How does a small protein grip a site that offers greasy proline and leucine side chains, charged carboxylates and exposed backbone side by side? It has to cover the nonpolar parts while leaving the polar groups with partners or with water. The target here is the ribosomal protein S18 acetylase RimI from Dokdonia, and the binder is an 89-residue minibinder. All structures and outcomes below are computed predictions, and none comes from an assay.

Target sequence: MIPISDHLVLQPITLEDQPALYELMKRIYPPAYKHFWLDQGNWYINNLYTLENLKKELQEKESYYYFVRFRESIHSKEYSTIGIFKIIENCLYPEQPDTSSFKVHRIYLDTSTQGKGIGRQLMHYAQTRAQETGHQLIWLDAMDQHPQAMNFYNSLGYIKGGLQHLDFELLHDIYKPMWYLYKHL

Starting binder: MKIDELTVKSLEEIKDFLRDDLGATNIEAALSANGAAVINFDYKGKKYKLVISDRIVYLKHKDIAYSVDRSNDNEAIKKQIKWLLKQFE

The predicted pose of the binder on its target:
Amino acid sequence: MIPISDHLVLQPITLEDQPALYELMKRIYPPAYKHFWLDQGNWYINNLYTLENLKKELQEKESYYYFVRFRESIHSKEYSTIGIFKIIENCLYPEQPDTSSFKVHRIYLDTSTQGKGIGRQLMHYAQTRAQETGHQLIWLDAMDQHPQAMNFYNSLGYIKGGLQHLDFELLHDIYKPMWYLYKHL
Amino acid sequence: MKIDELTVKSLEEIKDFLRDDLGATNIEAALSANGAAVINFDYKGKKYKLVISDRIVYLKHKDIAYSVDRSNDNEAIKKQIKWLLKQFE
Repeated sequence: MIPISDHLVLQPITLEDQPALYELMKRIYPPAYKHFWLDQGNWYINNLYTLENLKKELQEKESYYYFVRFRESIHSKEYSTIGIFKIIENCLYPEQPDTSSFKVHRIYLDTSTQGKGIGRQLMHYAQTRAQETGHQLIWLDAMDQHPQAMNFYNSLGYIKGGLQHLDFELLHDIYKPMWYLYKHL
Repeated sequence: MKIDELTVKSLEEIKDFLRDDLGATNIEAALSANGAAVINFDYKGKKYKLVISDRIVYLKHKDIAYSVDRSNDNEAIKKQIKWLLKQFE
């Protein structure tokens, strides 16, 4: 486990956790994201959170995949699992291929935990880890038509790079454009 | 950072593929400091930048890019390049 704060820890995901990962994503993904998809995100959940895909992701080099665990009271012995967090060290940013780059690949948090600064704490951890492991740049993808996310990353000092388009057939066309966002460290 | 052997092999094979199979011109290719293949070329009147790393195949024209998770063999990578080029048609 990695302590982020007195309330927040990261727990590495294992292959045996796949049923818990799937049930978590079924609960937390649709309230925030189902409107992006023609099928309300069913394909995304059922294709990205399978046993086969989890095995593949856990075997990726320098990839670190976590449950985000939270407690409201520091006196509680029990944490709730409220999301997932995935980072990739030495993950090339294709627009700056000469730069040593660190990717924040995935942050999904239960919307019921909004307003507690959890996303900011996770991004600060990612930035610190990127610096301590010697990376020159941290980057991520963010959907063009998701203003809350764009404002959030901008508030953390991320800058727009180039625009790319997602190739997911069941994603509504207006949600296919995604920005590369990056920050020099 | 260690250079990925498939990416090095891909550089030469992909240059030949672009020239010989697709008829691309003005091909300029190099390895980046991180060992990615970076290939600029002209194809059907458009200028492209292709980046192949150990994880990604990325193709850019003007302001727009497309990318896919890189395959583990060069024949599949060539198919990925064709698919990426089709997105700009």

I need a binder at least as good as the starting design. Does the Ser32→Arg, Asp63→Glu mutant clear that bar? No, it is predicted to fall far short. Arg32 forms a salt bridge with the target's Asp98 but gives up serine's hydrogen bond to the Pro97 backbone. The neighbouring binder loop also loses its hold, Ala33 on Asp98 and Asn34 on Thr99. Glu63 loses a faint contact with the target's Leu163. Crowding at 32 is plausible, though the mutations are not separated.

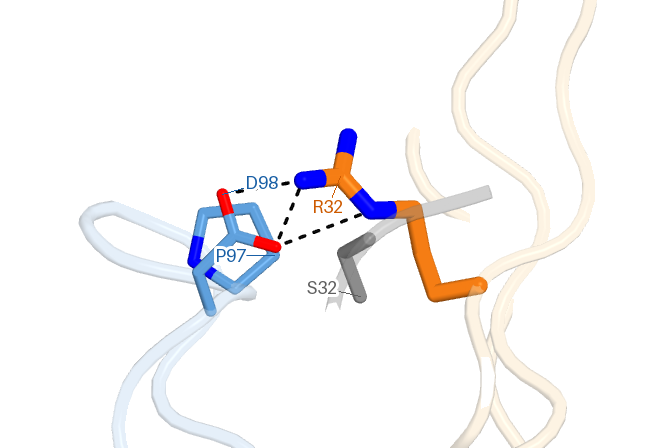
Ser32→Arg beside the target's Pro97 and Asp98, with the old side chain gray, the new one orange and target residues blue. Only one of the repeated predictions is pictured each time, with dashes for its possible hydrogen bonds; a bond that most other predictions lack is treated as absent in the text.

What do Arg55→Lys and Ile64→Lys do to affinity? They reduce it, according to the prediction. The binder's loop residue Arg55 hydrogen-bonds to the backbone of the target's Lys61 and rests against Cys91, whereas lysine only leans on Ile88. Lys64 still meets the target's His165. Losing arginine's broad hydrogen-bonding tip may matter, but either mutation could be responsible.

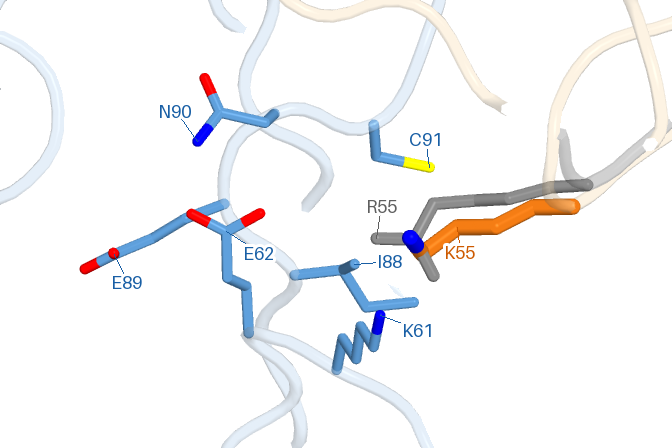
Arg55→Lys with the target's Lys61, Glu62, Ile88, Glu89, Asn90 and Cys91.

Should the Ser53→Leu mutant bind worse than the best design so far? Yes, it is expected to bind much worse. Serine, in a binder loop, sits against the target's Leu92, and leucine reaches Pro94 too. Binder residues Asn34 and Arg55 find new contacts, but Asn34 loses its bond to the target's Thr99 and Val38 leaves Pro97. The extra bulk seems to shift an already snug fit.

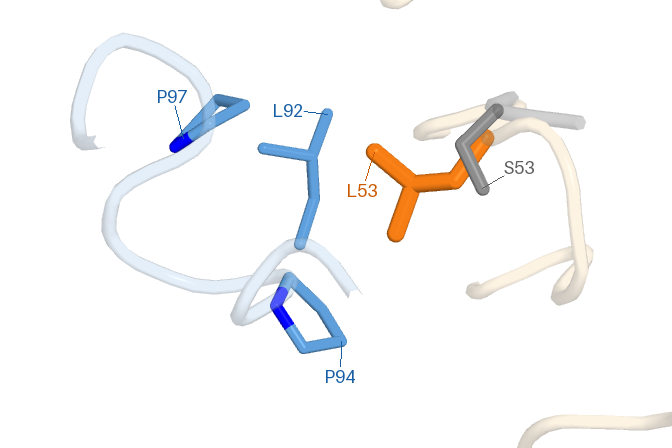
Ser53→Leu near the target's Leu92, Pro94 and Pro97.

Would Ala36→Leu leave the binder binding any differently? Yes, far more weakly in the model. Ala36, on the binder's second strand, only grazes the target's Leu92. With leucine the binder cannot be placed reliably, so a lack of room is only a guess.

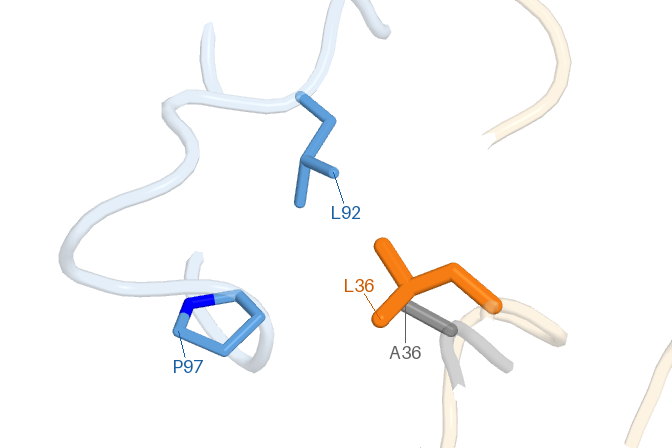
Ala36→Leu with the target's Leu92 and Pro97.

Does Lys60→Tyr reduce affinity? No, predicted affinity seems steady. Lys60, on the binder's fourth strand, forms a salt bridge with the target's Glu95, while tyrosine makes no lasting contact. The ion pair appears dispensable, perhaps because water serves both charges nearly as well. Lysine stays.

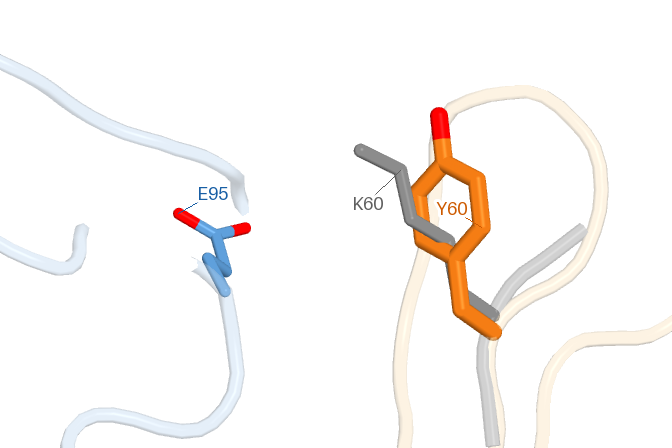
Lys60→Tyr beside the target's Glu95.

Do Tyr66→Asn and Ser67→Leu make a better or a worse binder? A worse one, by prediction. On the binder's fifth strand, Asn66 retains little of tyrosine's contact with the target's His165, and Leu67 cannot make serine's hydrogen bond to Gln164. Binder Ala65 loses its backbone pairing with His165, and Arg55 leaves Cys91. A new salt bridge from binder Asp69 to the target's Lys56 apparently does not make up for the loosened strand.

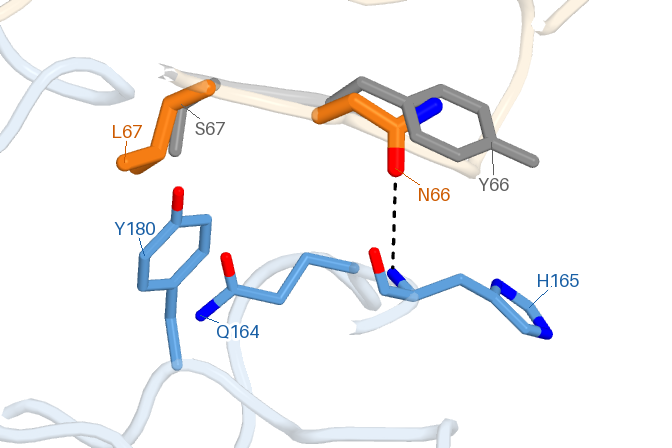
Tyr66→Asn and Ser67→Leu with the target's Gln164, His165 and Tyr180.

Is the Ala65→Ser mutant at least as good as the best design so far? Yes, it is predicted to surpass it. Position 65 pairs backbone to backbone with the target's Leu163 and His165. Serine keeps that pairing and adds a hydrogen bond to the Leu163 backbone, suggesting that a small hydroxyl suits this strand edge. Ser65 is carried forward into the mutants that follow.

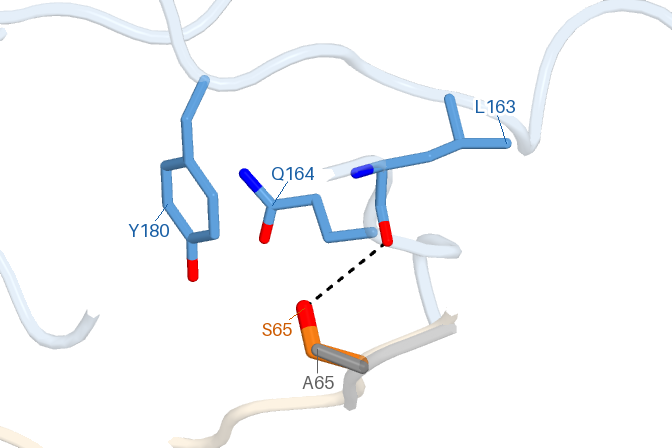
Ala65→Ser with the target's Leu163, Gln164 and Tyr180.

What do Val38→Phe and Ser67→Tyr do to affinity? They lower the computed affinity sharply. Val38, on the binder's second strand, rests on the target's Pro97, and Ser67 now only brushes Gln164 and Tyr180. The mutant has no dependable bound arrangement. Either aromatic ring may be too large for its place.

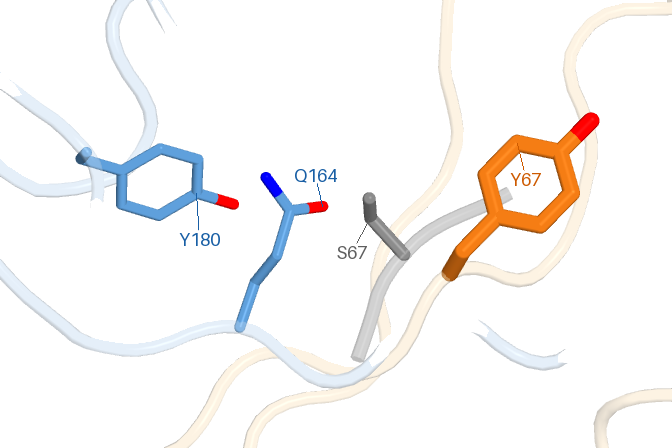
Ser67→Tyr with the target's Gln164 and Tyr180.

Should the Met1→Glu, Ala33→Lys mutant bind worse than the best design so far? No, it should bind about the same, the model says. Glu1 loses methionine's light touch on the target's Asn90. Lys33 keeps alanine's backbone hydrogen bond and close contact with the target's Asp98, without forming a salt bridge. Neither mutation is kept.

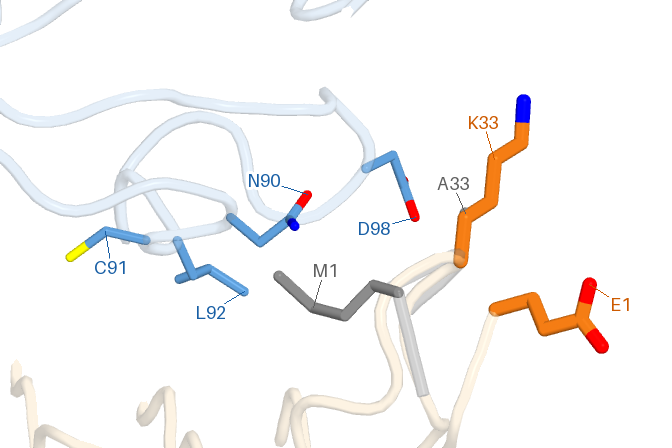
Met1→Glu and Ala33→Lys with the target's Asn90, Cys91, Leu92 and Asp98.

Would Val38→Ile with Tyr58→His change the binding? Yes, the mutant is expected to bind more weakly. Ile38 still meets the target's Pro97. Tyr58, on the binder's fourth strand, lies against the target's Pro94, Glu95 and Tyr180 and hydrogen-bonds to Glu95. The shorter histidine keeps Pro94 and bonds to Tyr180 but loses Glu95, while binder Arg55 picks up Ile88. Tyrosine's reach may be what is missed, though isoleucine could share the blame.

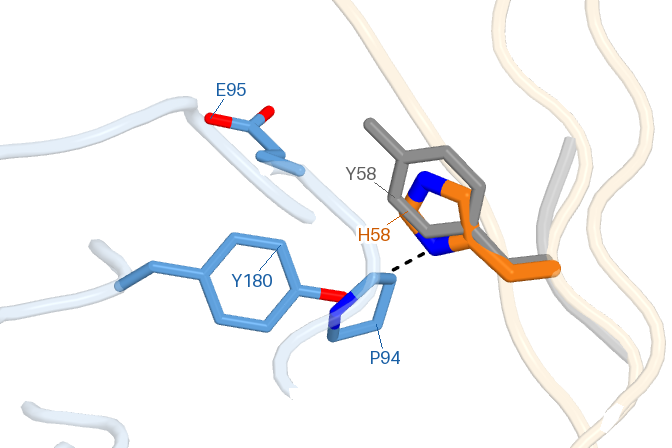
Tyr58→His with the target's Pro94, Glu95 and Tyr180.

Does Ala33→Lys alone reduce affinity? No, the modelled affinity holds steady. Its contacts with the target's Asp98 are again those of alanine. This loop position seems to work mainly through its backbone, which both residues supply, and alanine remains.

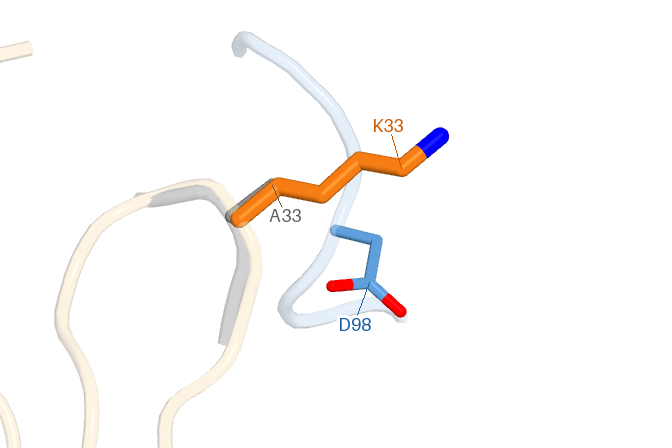
Ala33→Lys beside the target's Asp98.

Does Arg70→Val make a better or a worse binder? Neither, as predicted binding stays comparable. Neither side chain at this binder loop position keeps in contact with the target, which probably explains why removing the charge matters so little. Arginine is retained.

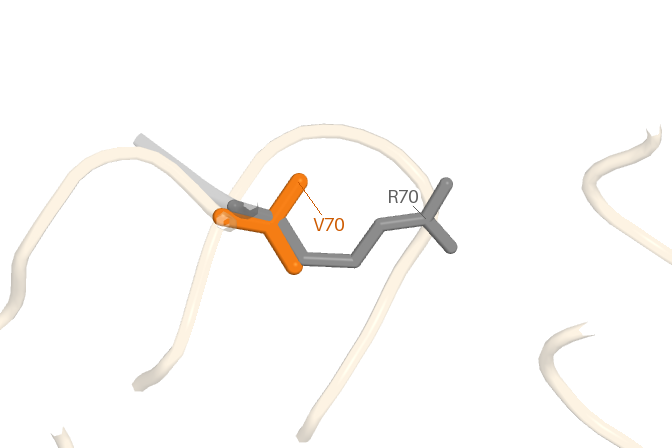
Arg70→Val, with no target residue near enough to be drawn.

Does the Ser67→Thr mutant measure up to the best design so far? Yes, it matches it in the prediction. Where serine only skims the target's Gln164 and Tyr180, threonine hydrogen-bonds to Tyr180. The contacts do not explain why that brings no gain, and serine stays.

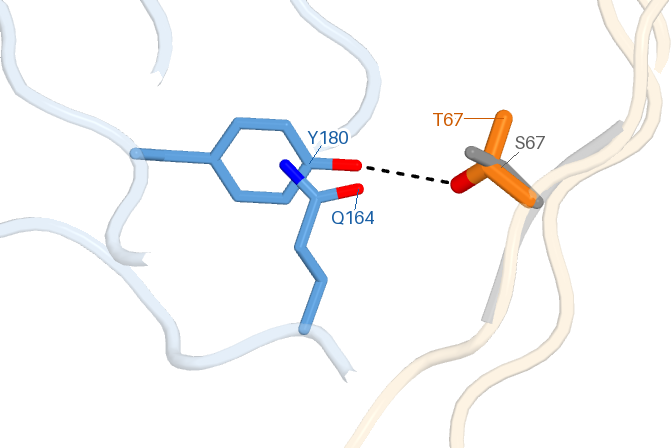
Ser67→Thr with the target's Gln164 and Tyr180.

What does Tyr66→Ala do to affinity? It leaves the predicted affinity much as it was. Alanine hardly reaches the target's His165, and binder Ile64 loses that contact too. The ring thus seems dispensable, hinting that the earlier Tyr66→Asn, Ser67→Leu mutant suffered from something besides its removal. The mutation is not adopted.

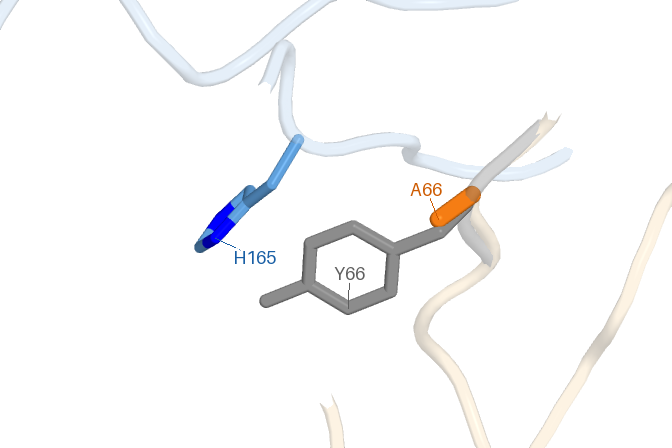
Tyr66→Ala beside the target's His165.

Should the Ser32→Tyr, Val51→Leu mutant bind worse than the best design so far? Yes, the model expects it to. Leu51, on the binder's third strand, presses on the target's Leu92, Pro94 and Pro97, more contact than valine makes. Tyr32, on the first strand, lies against Pro97 and Asp98 but loses serine's backbone hydrogen bond. Binder Ala33 and Asn34 let go of Asp98 and Thr99, just as with Arg32. The repetition suggests that a large residue at 32 displaces this loop, though neither substitution is tested alone.

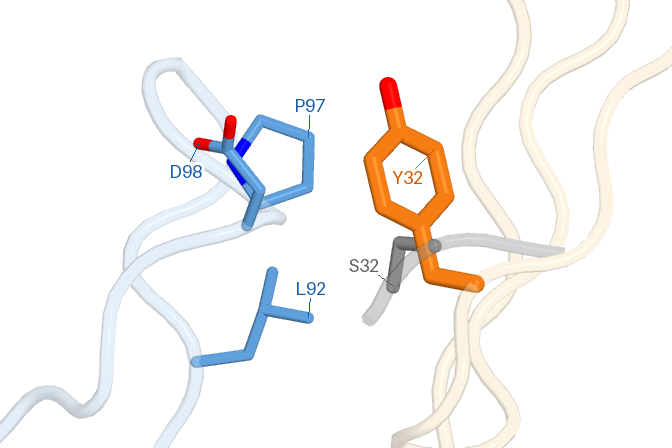
Ser32→Tyr with the target's Leu92, Pro97 and Asp98.

Would Ala30→Arg with Asn34→Gln leave the binder binding any differently? Yes, it is predicted to bind more strongly. Ala30, on the first strand, has no lasting target contact, but arginine reaches Asp98 to form a salt bridge. Gln34 trades asparagine's hydrogen bonds to the Pro97 and Thr99 backbone for broad contact along the target's loop from Pro97 to Ser100. Binder Ser32 stays in place and now touches Asp98 too. Pairing with the charge without crowding the loop may be the advantage, but the credit cannot be divided. Both mutations are kept.

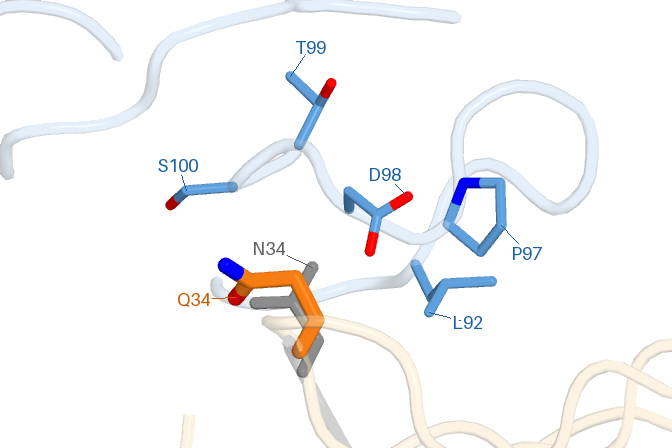
Asn34→Gln with the target's Leu92, Pro97, Asp98, Thr99 and Ser100.

The best design overall carries Ala30→Arg, Asn34→Gln and Ala65→Ser. It is predicted to bind better than the start, and its interface is modelled with confidence.

Final binder: MKIDELTVKSLEEIKDFLRDDLGATNIEARLSAQGAAVINFDYKGKKYKLVISDRIVYLKHKDISYSVDRSNDNEAIKKQIKWLLKQFE

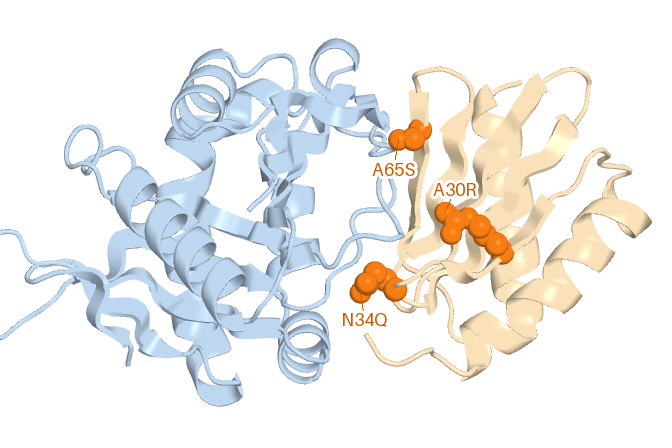
The final complex, with the target pale blue, the binder pale orange and side chains that differ from the start shown as orange spheres.

So what does this target want from a binder? Along the target's loop from Leu92 to Ser100, the predictions favor a close fit with small binder residues at Ser32, Ala36 and Ser53 and a compact nonpolar one at Val38. They favor long polar side chains at Arg30 and Gln34, taken as a pair, with the positive charge reaching Asp98. Tyr58 offers a ring for the target's Pro94 and Tyr180 and a hydroxyl for Glu95, while Arg55 bonds to the target's backbone at Lys61 and Glu89. Both look worth keeping, although each is changed only alongside another mutation.

At the target's Leu163 to His165, the predictions favor intact backbone pairing with serine at binder position 65, even though its extra hydrogen bond is not evident in the final model. Serine or threonine suits 67. Binder positions 1, 33, 60, 66 and 70 tolerate the substitutions tried. The main thing to avoid is bulk in close quarters: leucine at 36 or 53 is strongly disfavored even alone, and large residues at 32, 38 and 67 appear only in mutants predicted to bind more weakly.